Substitutions in a minibinder against a MIP18 family-like protein

The target is a MIP18 family-like domain-containing protein from Chloroflexota.

Target sequence: MTNSELTKTILDALHKVEHPSIAASLLDLGMVRGIEINEEGKVDLTLVIPFPAIPEQIRTHMINSLAQAAKAVGGEIVSVQVEVMNDEEKQTFMVKEQANWRG

Starting minibinder sequence: MTAKEAKERLKEIARRLEEGDEEAIEAAEELIEAVAEIDDEDEDGREFIRWTLRVLMRIYRRR

The predicted pose of the binder on its target:
């Protein structure tokens, strides 16, 4: 595991990105995993969504939020994979959503 | 309305919001209310539609 100052700074920035409707980070919700950052600050990650039929506009919004956060600290997202939550992951997500829904 | 009709309207509303059609916010609110009145056994599908509409409105709602 590489822990350079740039890597840590990018990870911290990505961890601050919150869901548009939920007062919790995408990482805390289980919506981002598999983050790999090279020495040049190029980022690969996986976006994990709770519903396979989610509109592209929502997916794009979350990806853009992550990309902007990385760019602000010298990173660049160069690859995003998309996966769908399994049943256990979705149940955990729903509990966190209910607890943190922005009213 | 039917669940199928609600899903088609959801897609249209998402497109309208992306294009900057501010009236689509009101359309989304109206669709949320209409979905609550759908009388079918697919509770998960109705919740998906309502959840999705609320997220879209949050993304595109102006301050």

All structures and outcomes described here are computed predictions, and none has been tested by experiment.

In terms of predicted binding, R15T puts the binder on par with the starting design. Arginine at this position in the binder's first helix only grazes target Q57, and threonine does the same, so the long, charged side chain appears to add little. The starting sequence remains the working design.

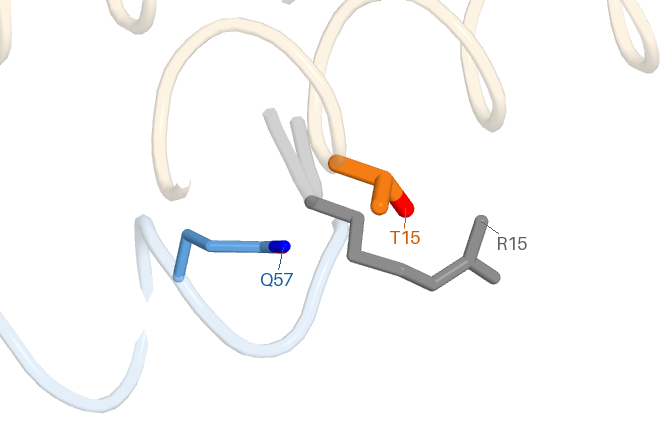
R15T beside target Q57, with the old side chain in gray, the new one in orange and the target in blue. The close-ups each come from a single predicted structure, whose polar contacts are dashed; the text follows the consensus of the predictions, so the two can differ.

The next variant carries T52S, and it is predicted to be a far tighter binder than the working design. In the binder's third helix, serine rests against target P55 just as threonine does. The gains appear nearby: binder W51 reaches target I58, and binder E47 meets target F51 and forms a salt bridge with target K90. Removing a methyl group may let the helix settle more closely. T52S is carried forward.

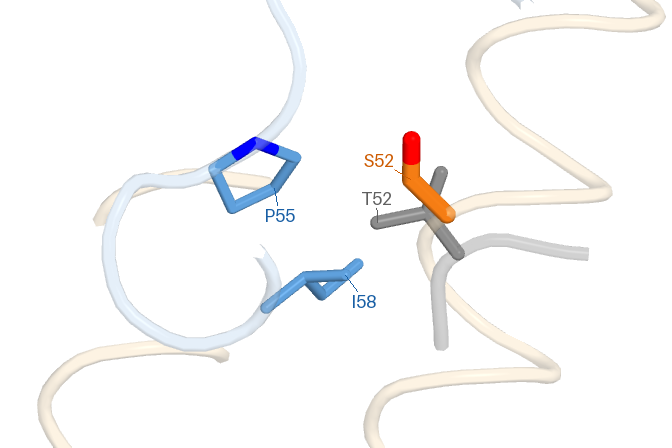
T52S with target P55 and I58.

There is reason to expect that W51Y makes binding much stronger. The tryptophan, in the third helix, lies against target P50, F51, I54, I58, F93 and M94 and hydrogen bonds to target E97. Tyrosine keeps target P50, F51 and F93, and it both touches and hydrogen bonds to target H19. A smaller ring with a hydroxyl able to reach the histidine seems to outweigh the lost contacts, which include the salt bridge from binder E47 to target K90. W51Y joins the working design.

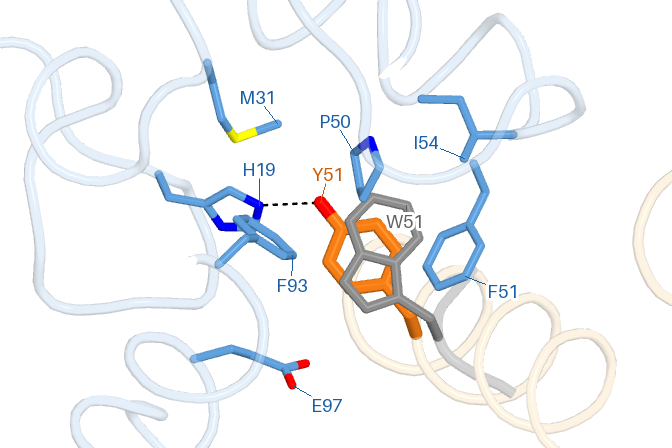
W51Y among target H19, M31, P50, F51, I54, F93 and E97.

Consider L56Y, which greatly worsens predicted binding. Leucine in the third helix covers target P55 and I58. Tyrosine keeps both and adds packing and a hydrogen bond with target Q57, but binder Y60 loses that glutamine and binder L10 loses target P55. The larger ring probably displaces its neighbors, and new salt bridges from binder R50 and R54 to target E97 do not compensate. Leucine stays.

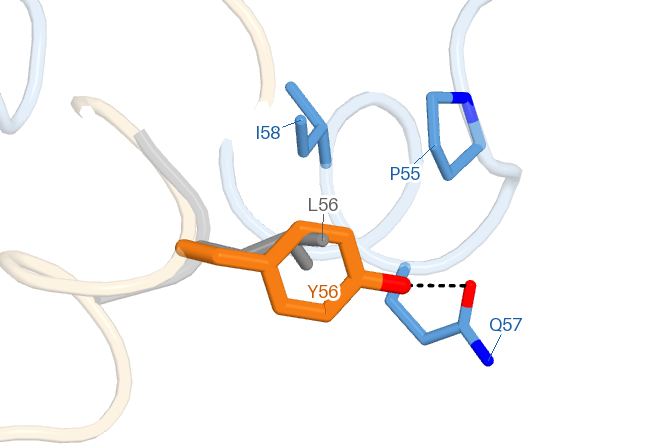
L56Y with target P55, Q57 and I58.

With D44Q/R58L, the modelled complex seems far more loosely bound. Both positions lie in the third helix. Glutamine gives up the salt bridge between binder D44 and target K90, while leucine retains only target S21 from the arginine's contacts with P20, S21 and R102. Binder E47 also leaves target F51. Either substitution could be responsible, and neither is kept.

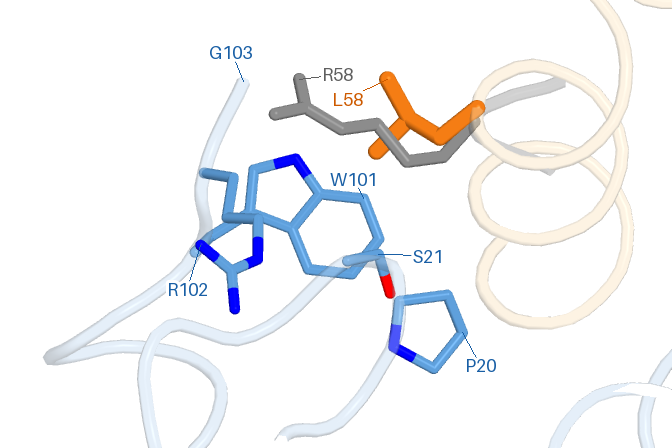
R58L with target P20, S21, W101, R102 and G103.

As a ligand for the target, the E18H variant is predicted to be about equal to the working design. Histidine in the first helix still leans on target Q57 but lacks the glutamate's hydrogen bond. The backbone of binder A14 bonds to that glutamine instead, and binder R54 pairs with target E97, which may balance the loss. Glutamate is retained.

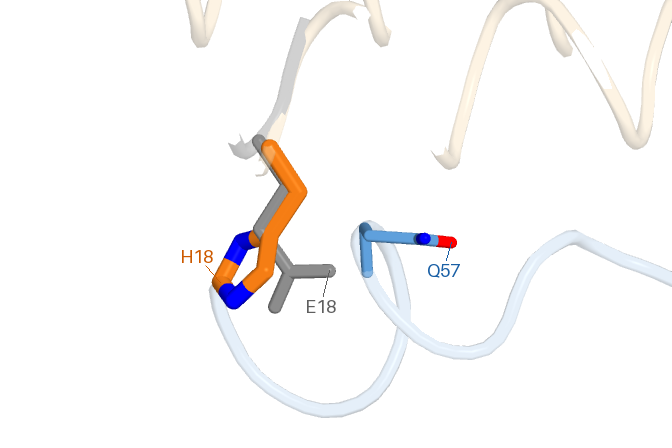
E18H beside target Q57.

When V55S is evaluated, the resulting binder is computed to be about as tight as the working design. Valine in the third helix touches target H19 and I58. Serine keeps the isoleucine and exchanges the histidine contact for a hydrogen bond to target S21, while binder E47 gains target M94. The polar gain plausibly offsets the lost packing, and the substitution is not adopted.

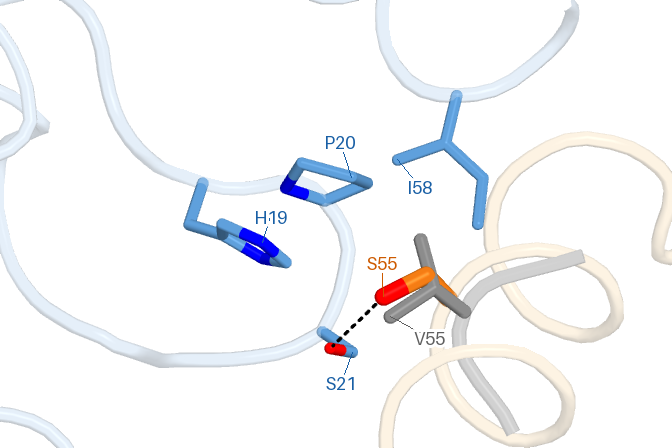
V55S with target H19, P20, S21 and I58.

L10Q can be expected to make binding much weaker. Leucine reaches from the first helix to the ring of target P55, which glutamine scarcely meets. A proline ring offers a nonpolar surface that suits a hydrocarbon better than an amide, and this probably matters more than the salt bridge gained between binder R54 and target E97. Leucine remains.

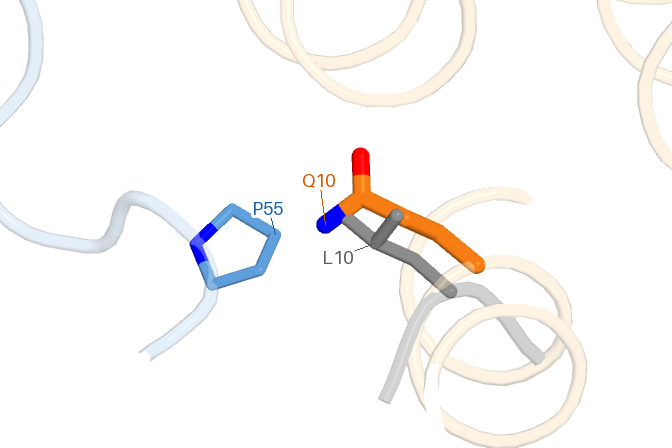
L10Q beside target P55.

Take Y60E, which sharply reduces predicted binding. Tyrosine near the end of the third helix rests on target Q57, whereas glutamate forms a salt bridge with target K90 and the binder shifts on the target. Binder L10 loses target P55, and binder E18 loses its hold on target Q57. The new ion pair appears a poor exchange for these contacts, and the variant is set aside.

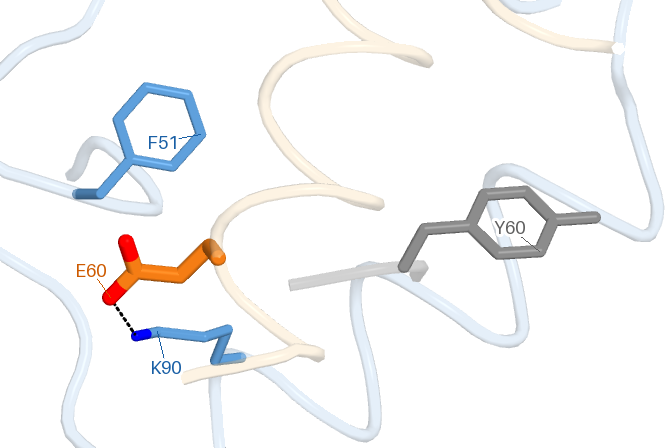
Y60E with target F51 and K90, the old binder superimposed on the new pose.

With S52L, the predicted complex seems much more loosely bound. Leucine adds target I54 to the serine's contact with target P55, yet binder E47 parts from target F51 and binder F48 from target A53. New contacts from binder A14 to target Q57 and from binder Y51 to target E97 do not rescue it. As with threonine, extra bulk here probably keeps the third helix from seating well. Serine stays.

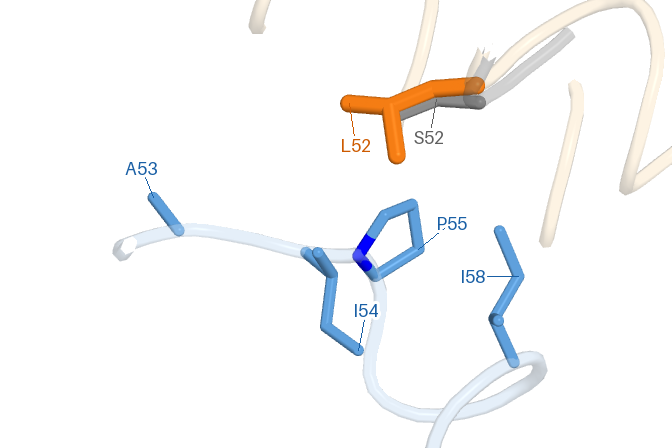
S52L with target A53, I54, P55 and I58.

In terms of predicted affinity, L10E/R54W makes the binder far inferior to the working design. Glutamate in the first helix all but loses the leucine's contact with target P55, while tryptophan in the third lies against target W101 as arginine does. The decline comes despite gains elsewhere, including salt bridges to target K90 and E97. The resemblance to L10Q casts suspicion on position 10, although the pair does not separate the two effects. Both are dropped.

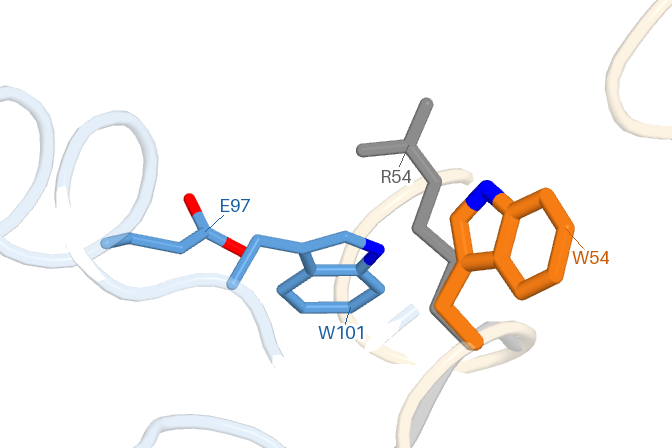
R54W with target E97 and W101.

It is E47Q/V55T that is evaluated next, and the result is a predicted tighter binder than the working design. Both positions are in the third helix. Glutamine keeps the glutamate's contact with target F51 and adds target M94, nonpolar neighbors that may prefer an uncharged side chain. Threonine, shaped like valine but bearing a hydroxyl, preserves the packing against target H19 and I58 and hydrogen bonds to target S21. Neither can be credited alone, and both are carried forward.

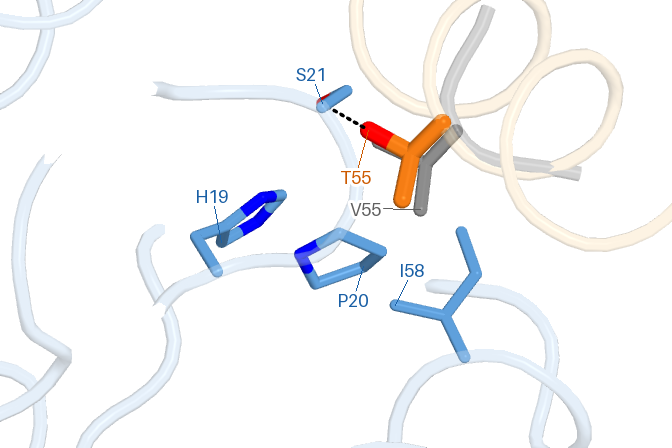
V55T with target H19, P20, S21 and I58.

There is reason to expect that S52M/R54V makes binding far weaker. Methionine extends beyond target P55 to I58, and valine keeps target W101 but cannot form the salt bridge that binder R54 now makes with target E97. Binder A14, D44 and Q47 lose target P55, K90 and F51, respectively. Crowding at position 52 would agree with the earlier variants, though the lost charge may contribute. The working design is unchanged.

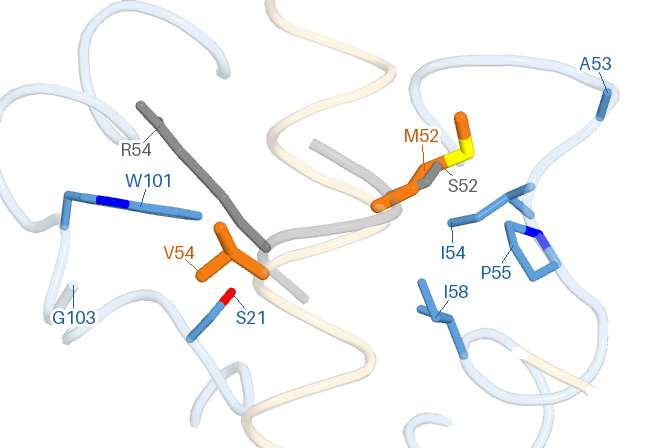
S52M/R54V with target S21, A53, I54, P55, I58, W101 and G103.

Consider F48L, which leaves predicted binding much as it is. From the third helix, leucine touches target F51, A53 and I54, just as phenylalanine does. Binder Y51 gains target I54 while binder Q47 loses target M94. This patch seems content with a sizeable nonpolar side chain, aromatic or not. Phenylalanine is retained.

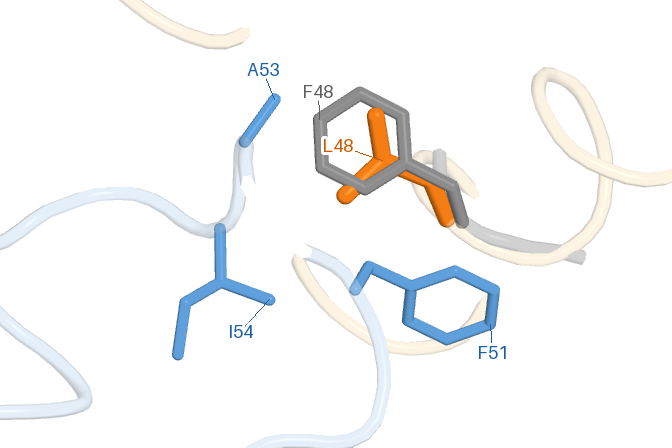
F48L with target F51, A53 and I54.

With A14K, the computed complex seems more loosely bound. Alanine in the first helix sits against target P55, and lysine touches both that proline and target Q57. Binder L10, however, loses the proline, which suggests that the longer side chain disturbs a more useful contact than the one it adds. Alanine stays.

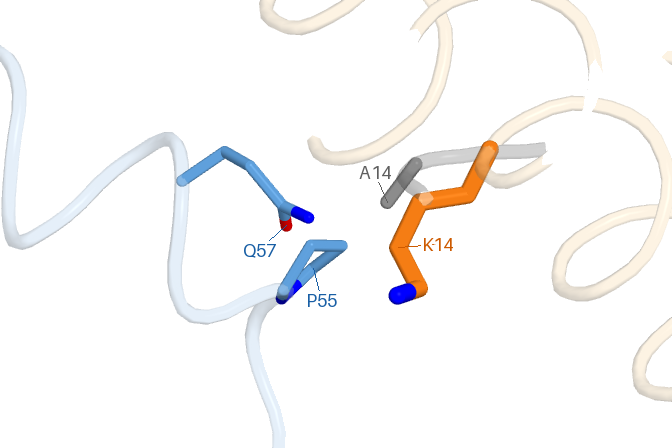
A14K with target P55 and Q57.

For binding the target, the reversion Y51W is predicted to make the binder far inferior to the working design. Tryptophan regains target I54 and I58 and its hydrogen bond to target E97, but abandons target H19. Binder T55 also loses its hydrogen bond to target S21, and binder A14 leaves target P55. Engaging the histidine again appears to count for more than a larger ring, and tyrosine is kept.

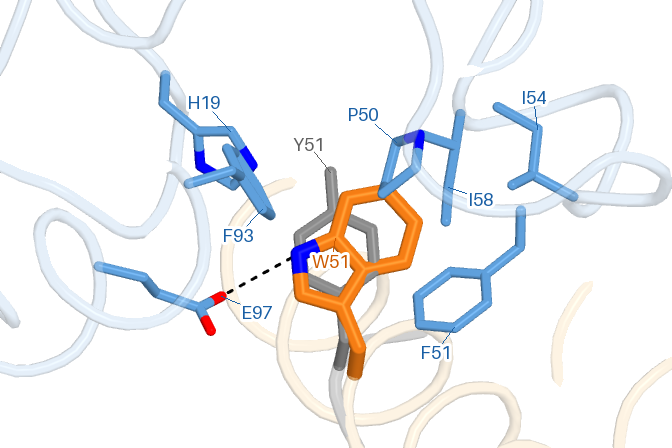
Y51W among target H19, P50, F51, I54, I58, F93 and E97.

The R15M variant is modelled to be about as tight a binder as the working design. Methionine, like arginine and threonine at this first-helix position, merely brushes target Q57. Charged, polar and nonpolar side chains thus fare alike, as befits the rim of an interface. Arginine remains.

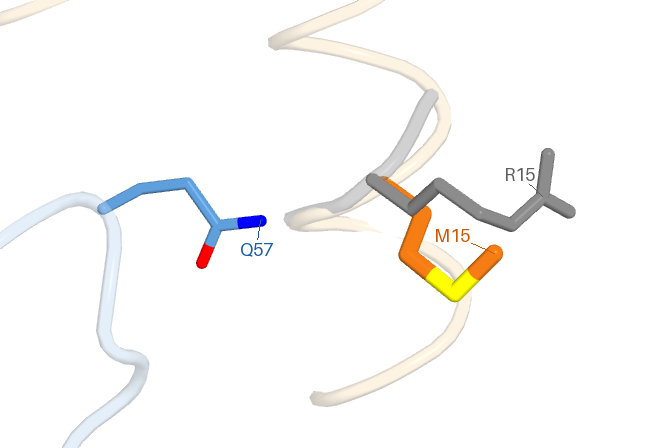
R15M beside target Q57.

Y60E, now made in the working design that carries Q47 and T55, is expected to make binding weaker. This time glutamate finds no stable partner after giving up the tyrosine's contact with target Q57. Binder A14 and L56 pick up contacts with that glutamine, but binder E18 again loses its hydrogen bond to it, and binder L10 again loses target P55. The tyrosine may help hold the first helix against the target, and it stays.

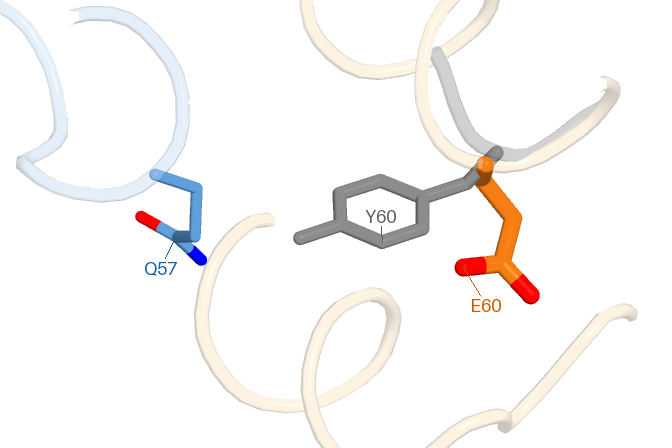
Y60E beside target Q57.

Take T55S, which tends to leave predicted binding alone. Serine keeps the hydrogen bond to target S21 and the contact with target I58, but loses target H19. Binder Y51 gains target I54, and binder R58 trades a close approach to the positive charge of target R102 for a hydrogen bond to its backbone. Since serine roughly matches both valine and threonine, position 55 appears tolerant of small residues. Threonine is retained.

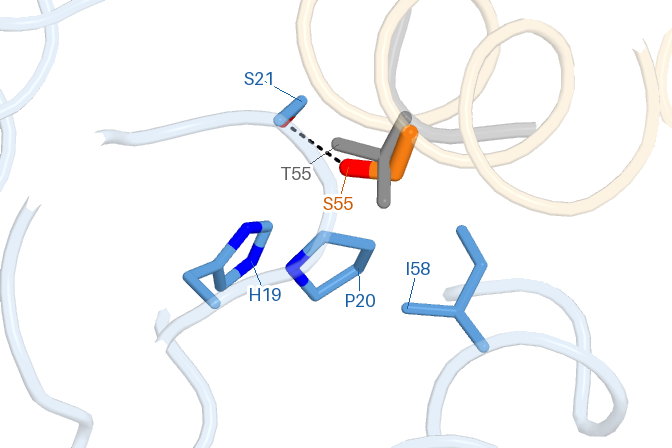
T55S with target H19, P20, S21 and I58.

The best design overall carries E47Q/W51Y/T52S/V55T. It is predicted to bind far better than the starting design, and its interface is modelled with confidence.

Final sequence: MTAKEAKERLKEIARRLEEGDEEAIEAAEELIEAVAEIDDEDEDGRQFIRYSLRTLMRIYRRR

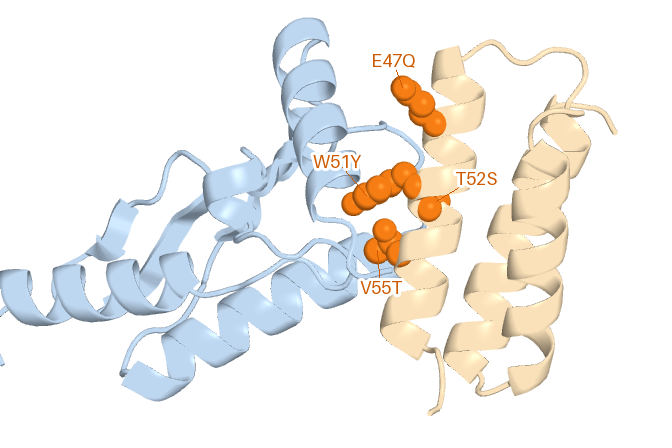
The final complex, with the target in pale blue, the binder in pale orange and the side chains that differ from the start as orange spheres.

The predictions favor a binder whose third helix fits closely against the target's loops. The clearest preferences are tyrosine at binder position 51, hydrogen bonded to target H19 and lying against target P50, F51 and F93, and a residue as small as serine at position 52, facing target P55. Binder position 48 accepts phenylalanine or leucine, and position 56 prefers leucine to tyrosine. Position 55 accepts small side chains near target S21 and I58, with threonine favored in combination with glutamine at 47. Binder L10 and A14 supply nonpolar cover for target P55, and binder Y60 rests on target Q57, beside the more permissive binder positions 15 and 18.

The predictions also favor keeping binder D44, R54 and R58, which meet target K90, E97 and the loop at P20, although each was replaced only alongside another substitution. They disfavor added bulk at binder positions 14, 51, 52 and 56, a polar residue at 10 and glutamate at 60. An extra salt bridge or hydrogen bond seldom appears to pay when it costs the packing around target P55 and Q57.